# Side-chain replacements at a nanobody interface

The starting design was a nanobody (VHH) modelled against the strands and an adjoining loop of a gamma-butyrobetaine hydroxylase-like N-terminal domain-containing protein from Pseudomonadota. All structures and binding changes described here were computed predictions rather than measurements.

Target sequence: MTAEAISRPWPTDLVFDRETKALTIAFDDGELFEVPFELLRVESPSAENKGHGGNVPPPVTGKANVNVVRAEAVGRYAVRIVFDDGHDSGLYSWDLLYDLGRDKDEKLRIYRDTLRLRALRDEA

Starting nanobody: EVQLVESGGGLVQPGRSLTLSCAASGFTIDGRLMGWYRQAPGKQRELVAAIYNNSIKYADSVKGRFTISRDNAKNSIYLQMNSLRPEDTALYYCAARSRDQFGYYWGQGTQVTVSS

Folding the sequences together gives this model.
């Protein structure tokens, strides 16, 4: 039986903080993550962030200061996050949030390096 | 009324240690997500350390040097800061998970300045 072996951890607390612009999330396996709102916005699972026809979409930019206006539970398995840039179509499953928390440092480092390189090229 | 009062900040030389204290009143810290944040001039407030039950998270920049702890009997959390560097200079805030809304309750902060 794989149910217990593939049972995903469940959140025990979520804190969206507008001052730090980050989500702190605790899971029942003892993990405690901090995920910047920028990363949540960049990795939003909405259709606009996904490619069409197999094409890789351009990176989302300009979201370093994005904030969260509202977060609403959707069923038992997800939260809808409403950002102050008007984006409200992303449903963040607990599994997605766990993966973002686990991989945050790598994802954010790569993303910020990409933004820095683009900014330097634009200024040059 | 919820209050968080930080203390223990000061001016210290690089390589030295400080212990910050945060005394909570108006709620019990047992079972509550708590943390230390810092804000340097011109920078966004950032996580230093968070504690929830037996789970602890540190910012990469402080791992191995800072230790968060909780004393439920004193309704307090602490931050032991060892091997301090000039980059640790900031206003340090205690934070507690708000029960009634998103976000944290915040203290007023205690200044830590690391300079030779």
């Amino acid at each position: 039986m794989t149910a217990e072996a593939i049972s995903r951890p469940w959140p025990t607390d979520l804190v969206f903080d507008r001052e730090t612009k980050a989500l702190t999330i605790a899971f029942d396996d003892g993990e405690l993550f901090e995920v910047p709102f920028e990363l949540l916005r960049v990795e939003s699972p909405s259709a606009e962030n996904k490619g069409h026809g197999g094409n890789v979409p351009p990176p989302v930019t300009g979201k370093a200061n994005v904030n969260v206006v509202r977060a609403e539970a959707v069923g038992r398995y997800a939260v809808r996050i409403v950002f102050d840039d008007g984006h409200d179509s992303g449903l963040y499953s607990w599994d997605l949030l766990y993966d973002l928390g686990r991989d945050k440092d790598e994802k954010l480092r790569i993303y910020r390096d990409t933004l820095r390189l683009r900014a330097l090229r634009d200024e040059a | 009324e919820v209050q968080l009062v930080e203390s223990g900040g000061g001016l210290v030389q690089p390589g030295r240690s400080l212990t910050l204290s945060c005394a909570a009143s108006g709620f019990t810290i047992d079972g509550r997500l708590m943390g230390w944040y810092r804000q340097a001039p011109g920078k966004q407030r950032e996580l230093v350390a968070a504690i929830y039950n037996n789970s602890i998270k540190y910012a990469d920049s402080v791992k191995g040097r800072f230790t968060i702890s909780r004393d439920n009997a004193k309704n307090s959390i602490y931050l032991q800061m060892n091997s301090l560097r000039p980059e640790d200079t900031a206003l340090y805030y205690c934070a507690a998970r708000s029960r009634d809304q998103f976000g944290y309750y915040w203290g007023q902060g205690t200044q830590v300045t690391v300079s030779s």

Residues are numbered sequentially along each chain, without an antibody numbering scheme.

All three binding loops took part. Leu33 in CDR1 and Tyr52, Ser55 and Lys57 in CDR2 covered a patch around target Ala26 and Leu32. In CDR3, Arg97, Phe102, Gly103 and Tyr104 followed the target strand from Asp13 to Asp17. Framework residues Tyr37, Gln44, Arg45 and Trp106 gathered around target Thr20. Like charges also met, with binder Lys57 near target Lys104 and binder Asp60 near target Asp105.

Each variant carried replacements in the nanobody and was compared with the baseline, the best design up to that point.

## 1. S55G

S55G lowered predicted affinity, so the starting design remained the baseline. Ser55 had rested against target Gly30 and hydrogen-bonded to its backbone. The variant could not be placed confidently, but losing the hydroxyl and loosening CDR2 are both plausible costs of glycine.

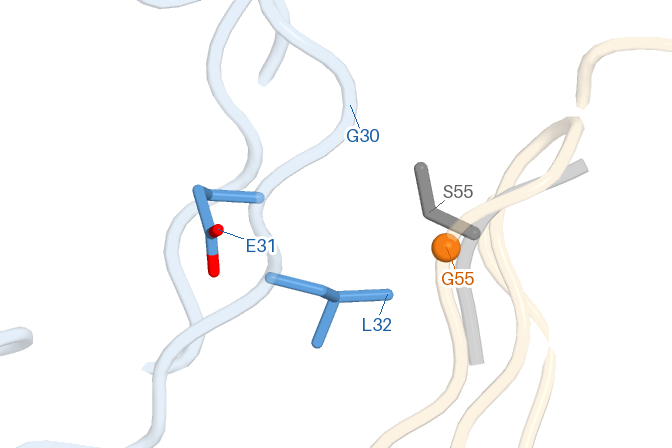
S55G is shown near target Gly30, Glu31 and Leu32, with the old residue gray, the new one orange and the target's residues blue. In every panel, a dashed line is a polar contact in that particular model; the text follows the consensus of the predictions, so the two can differ.

## 2. L33H

The predicted effect of L33H was strongly negative. Leucine had nestled among target Val15, Thr24 and Leu32, a largely nonpolar surface. Histidine gave no reliable binding geometry, perhaps because its ring nitrogens would have to shed water without finding good hydrogen-bond partners.

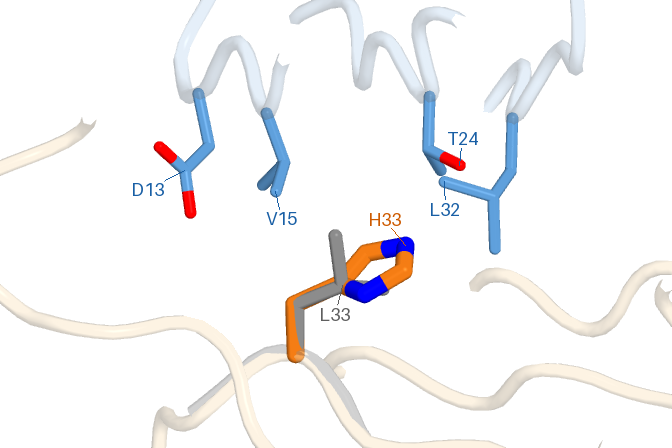
L33H is overlaid on the baseline pose beside target Asp13, Val15, Thr24 and Leu32.

## 3. N54G and G103E

Together, N54G and G103E were predicted to destabilize the complex greatly. Asn54 had made no consistent target contact, whereas Gly103 had shared a backbone hydrogen bond with target Phe16. The variant's placement was uncertain. Adding or removing glycine changes the shapes a loop can adopt, so either replacement could have contributed.

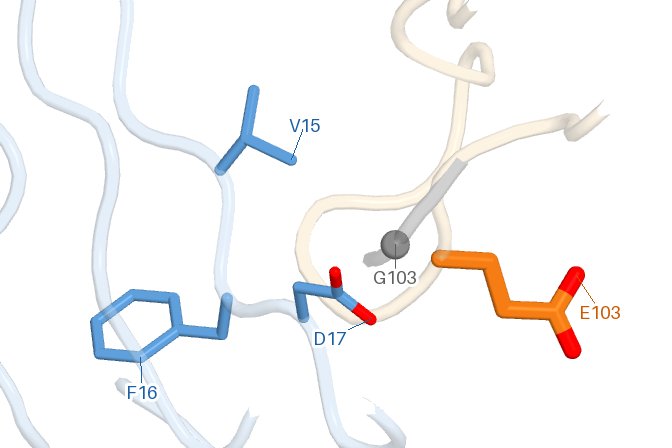
G103E is shown with target Val15, Phe16 and Asp17.

## 4. R97F

Predicted affinity fell sharply with R97F. Arginine had lain against target Asp13 and Val15, forming a salt bridge with Asp13 and a hydrogen bond to the Leu14 backbone. Phenylalanine can supply neither polar interaction, which may explain why no convincing complex emerged.

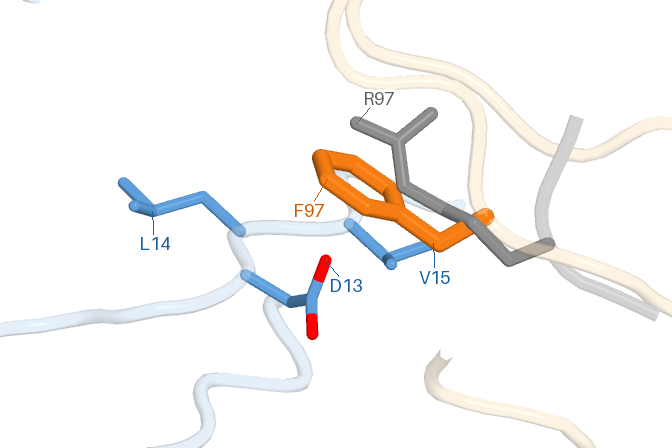
R97F appears beside target Asp13, Leu14 and Val15.

## 5. S55R

S55R had a large negative predicted effect. The short serine had fitted close to the backbone of target Gly30, while the arginine variant found no clear fit. Arginine can also donate hydrogen bonds, but its length probably suited this close approach poorly.

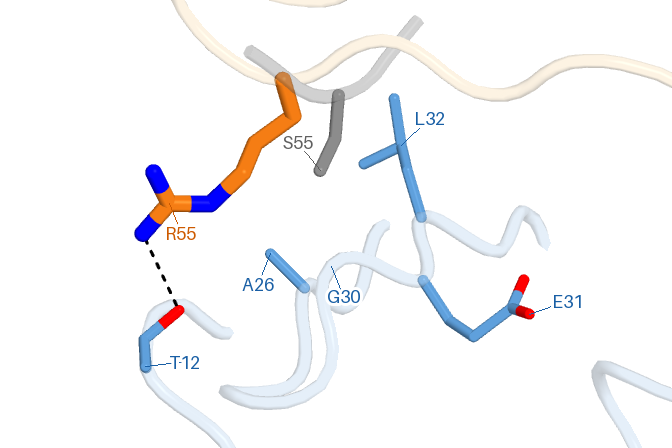
S55R is shown with target Thr12, Ala26, Gly30, Glu31 and Leu32.

## 6. Y52E

With Y52E, predicted affinity dropped steeply. The tyrosine had spread across target Thr12, Asp13, Ala26 and Leu32. The new contacts were unresolved, but glutamate would give up that broad aromatic surface and could bring a negative charge close to Asp13.

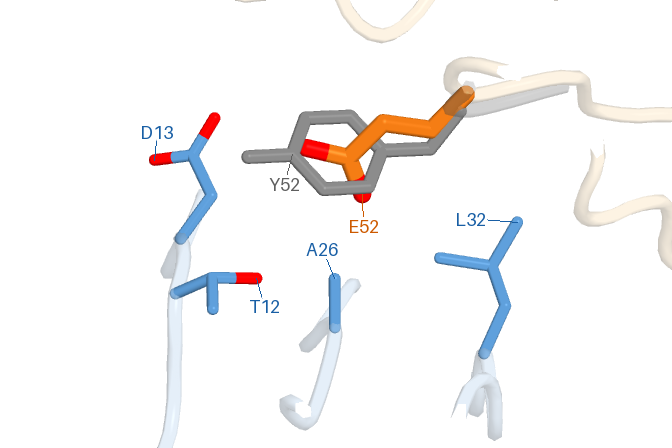
Y52E is laid onto the baseline pose near target Thr12, Asp13, Ala26 and Leu32.

## 7. S55H

S55H was predicted to destabilize the complex severely. No dependable arrangement replaced the one in which serine bonded to target Gly30. Histidine and arginine both cost more than glycine, suggesting that excess bulk here was more damaging than a missing hydroxyl.

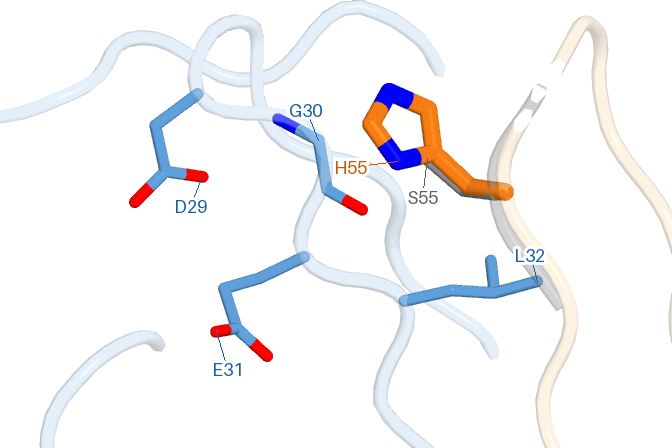
S55H is superimposed on the baseline pose beside target Asp29, Gly30, Glu31 and Leu32.

## 8. S55G and K57H

Combining S55G with K57H reduced predicted affinity substantially. Ser55 had bonded to target Gly30, and Lys57 had leaned on target Leu32. Histidine might ease repulsion from target Lys104, but any such relief did not rescue the pair. Without a trustworthy pose, its own contacts remained unknown.

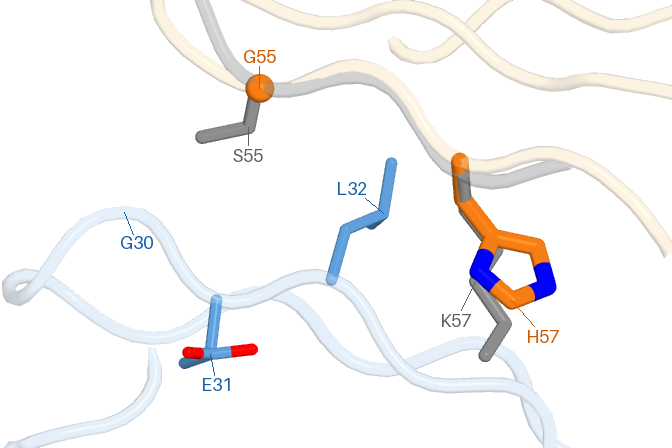
S55G and K57H are overlaid on the baseline pose near target Gly30, Glu31 and Leu32.

## 9. F102L

For F102L, the predicted effect was large and negative. Binder Phe102 had pressed against target Phe16, and the leucine variant lacked a well-defined binding mode. Since both side chains are hydrophobic, the ring's reach or flat shape probably mattered.

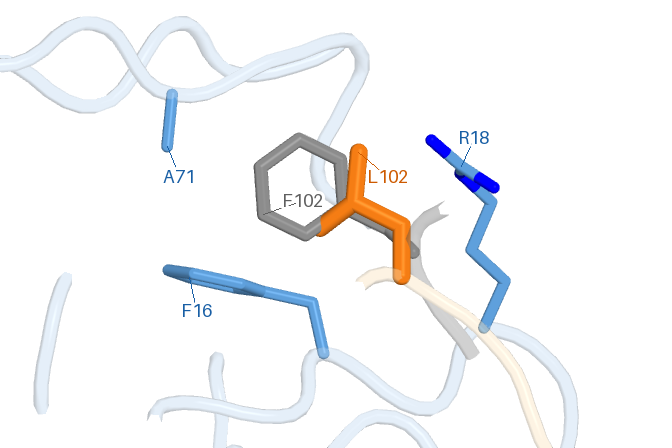
F102L is shown with target Phe16, Arg18 and Ala71.

## 10. G103N and Y104A

G103N with Y104A caused a steep fall in predicted affinity. Gly103 had bonded to the backbone of target Phe16, while Tyr104 had covered target Val15 and Asp17 and hydrogen-bonded to Thr24. The variant had no secure placement. Removing the ring, restricting the backbone or both could have been responsible.

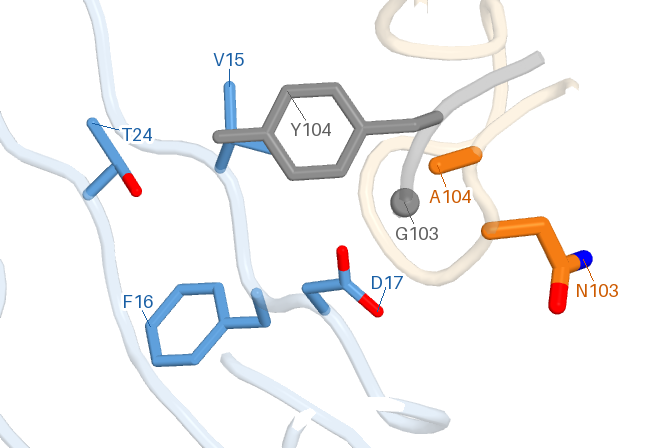
G103N and Y104A appear with target Val15, Phe16, Asp17 and Thr24.

## 11. L33T

L33T was predicted to be strongly destabilizing, leaving the starting design as the baseline. Its contacts could not be assigned reliably. Threonine is shorter and more polar than leucine, so it probably could not span target Val15, Thr24 and Leu32 as leucine had.

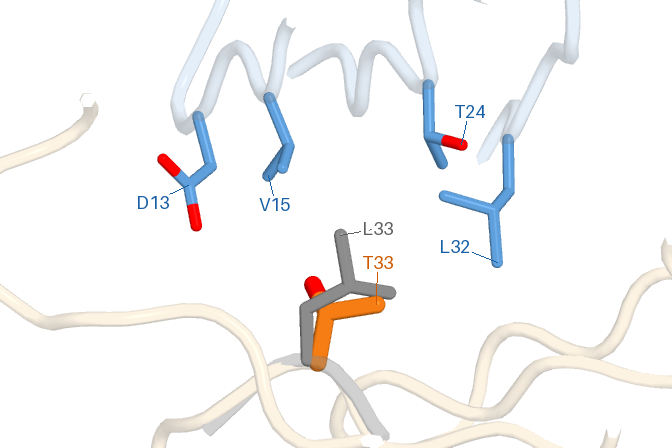
L33T is laid onto the baseline pose beside target Asp13, Val15, Thr24 and Leu32.

## 12. K57N and G103E

K57N with G103E raised predicted affinity greatly, and both replacements entered the baseline. Asn57 kept lysine's contact with target Leu32, added a hydrogen bond to its backbone and removed the positive charge near target Lys104. Glu103 only grazed target Val15, Phe16 and Arg18, without glycine's backbone bond.

Nearby contacts shifted too. Binder Leu33 gained target Asp13 and Leu14 but lost Leu32, binder Phe102 reached target Leu14, and binder Tyr104 lost its hydrogen bond to target Thr24.

A neutral amide that pairs with an exposed backbone offers an attractive explanation, especially as G103E had fared badly alongside N54G. Neither replacement was tested alone, however, so the gain belonged to the pair.

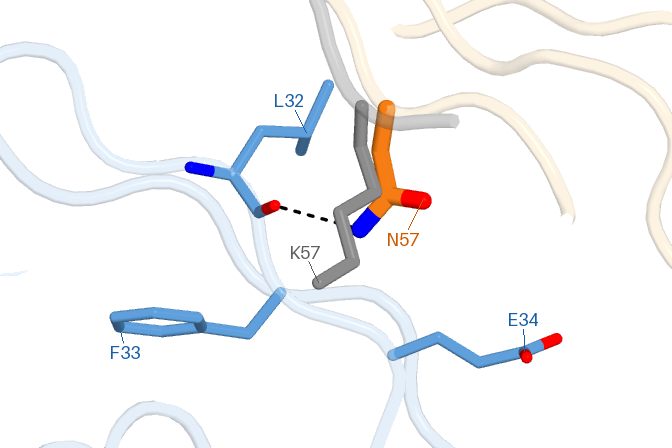
K57N is shown beside target Leu32, Phe33 and Glu34.

## 13. L33W

Against the new baseline, L33W had a strongly negative predicted effect. Leu33 now sat among target Asp13, Leu14, Val15 and Thr24. Tryptophan yielded no credible docking arrangement, and although it is hydrophobic, its rigid double ring was probably too large for this space.

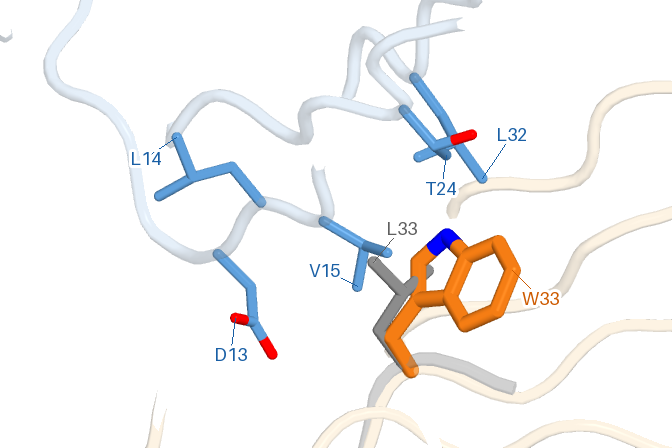
L33W is overlaid on the baseline pose with target Asp13, Leu14, Val15, Thr24 and Leu32.

## 14. N57I and Y104M

The pair N57I and Y104M was predicted to destabilize the complex greatly, and its orientation was uncertain. Isoleucine's side chain cannot reproduce asparagine's hydrogen bond to target Leu32, while methionine lacks the flat ring that had covered target Val15 and Asp17. Either loss may have mattered.

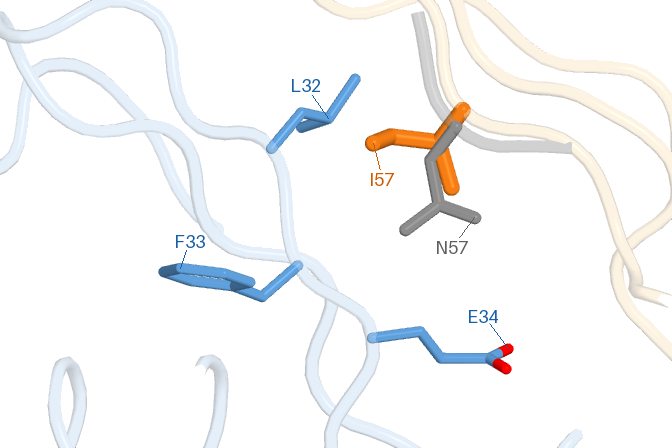
N57I is superimposed on the baseline pose near target Leu32, Phe33 and Glu34.

## 15. M34N

Predicted affinity rose with M34N, which was carried forward. Neither methionine nor asparagine at this CDR1 position touched the target consistently, although neighbouring Leu33 regained contact with target Leu32. A subtle adjustment of the loop is possible, but direct contacts did not explain the gain.

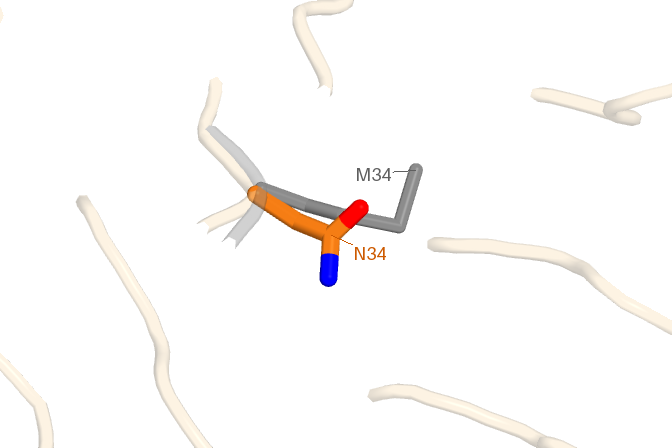
M34N is shown with no target residue close enough to be drawn.

## 16. Y52E and R97K

Y52E with R97K lowered predicted affinity sharply. Tyr52 had covered target Thr12, Asp13 and Ala26, whereas Glu52 hydrogen-bonded to Thr12 and placed its negative charge near Asp13. Lys97 preserved arginine's contacts with target Asp13 and Val15, including the salt bridge. Elsewhere, binder Leu33, Tyr104 and Trp106 lost contact with target Leu14, Asp17 and Glu19, respectively.

Y52E had already been costly alone on the starting design, making lost packing and charge repulsion likely causes, though a cost from R97K could not be excluded.

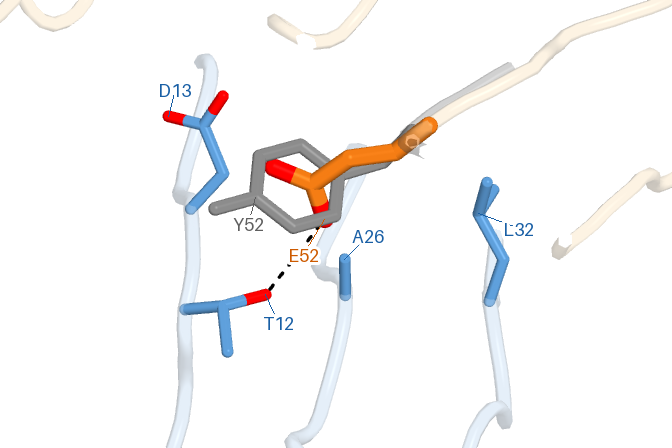
Y52E appears with target Thr12, Asp13, Ala26 and Leu32.

## 17. L33Y and R97N

The predicted effect of L33Y with R97N was heavily negative. Leu33 had contacted target Asp13, Leu14, Val15, Thr24 and Leu32, with its backbone hydrogen-bonded to Asp13, the salt-bridge partner of binder Arg97. No clear pose remained. Tyrosine may have crowded the patch, and neutral asparagine could not preserve the charge pair.

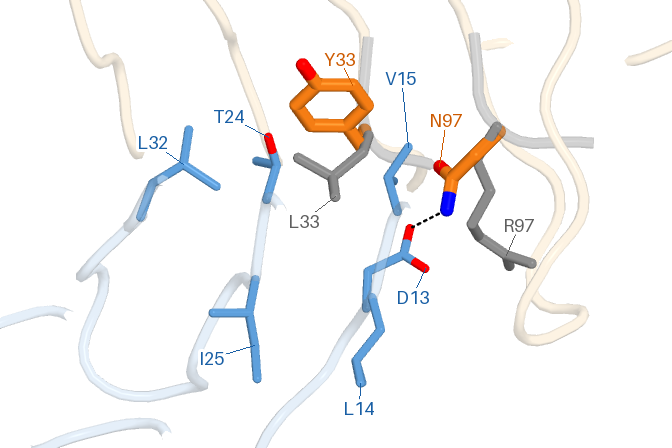
L33Y and R97N are shown with target Asp13, Leu14, Val15, Thr24, Ile25 and Leu32.

## 18. Y52S

Y52S was predicted to destabilize the complex substantially and was not retained. Serine only brushed target Thr12, Asp13, Ala26 and Leu32, where tyrosine had covered the first three. Binder Arg97 gained a hydrogen bond to the target Leu14 backbone, but binder Gln44 lost its bond to target Thr20 and its contact with Lys21, and binder Arg45 left target Glu19. Because serine is uncharged, the result suggested that losing the ring was costly even without repulsion.

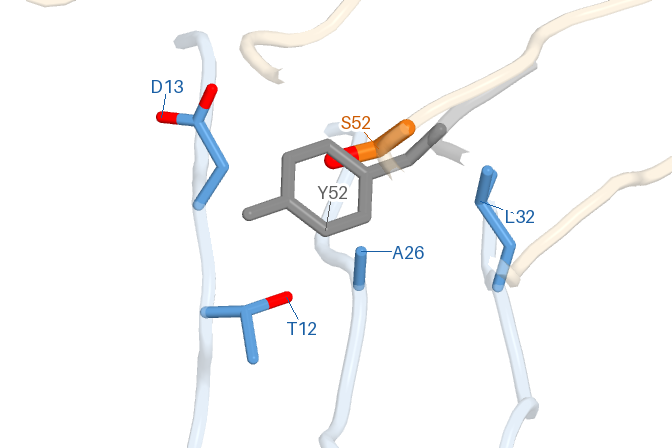
Y52S is shown beside target Thr12, Asp13, Ala26 and Leu32.

## The best design

Variant 15, carrying M34N, K57N and G103E, was best overall. Its predicted affinity was far above that of the start, and its interface was modelled with moderate confidence.

Final nanobody: EVQLVESGGGLVQPGRSLTLSCAASGFTIDGRLNGWYRQAPGKQRELVAAIYNNSINYADSVKGRFTISRDNAKNSIYLQMNSLRPEDTALYYCAARSRDQFEYYWGQGTQVTVSS

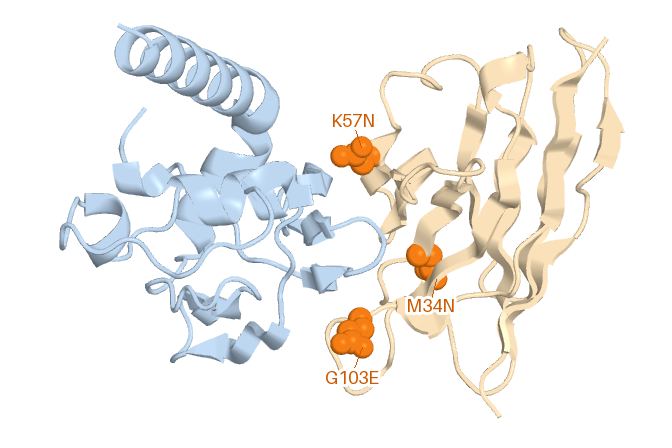
The whole final complex is shown with the target pale blue, the binder pale orange and the side chains that differ from the start as orange spheres.

## What this target wants from a binder

The predictions favored a medium-sized aliphatic side chain at binder position 33, with leucine against target Val15, Thr24 and Leu32. They also favored a broad aromatic ring at binder position 52, and arginine at 97 to pair with target Asp13.

Along the target backbone at Gly30 and Leu32, the preferred binder residues were compact hydrogen bonders, Ser55 and Asn57, the latter supported only in combination with Glu103. In CDR3, phenylalanine was preferred to leucine at 102, where it ultimately contacted target Leu14 and paired backbones with Phe16. Binder Tyr104 covered target Val15 and Asp17, though it was never replaced alone. Binder Asn34 appeared to help indirectly, and the framework contacts around target Thr20 went untested.

The predictions argued against polar or oversized residues at binder position 33, small or acidic ones at 52, glycine or bulk at 55, and loss of the positive charge at 97.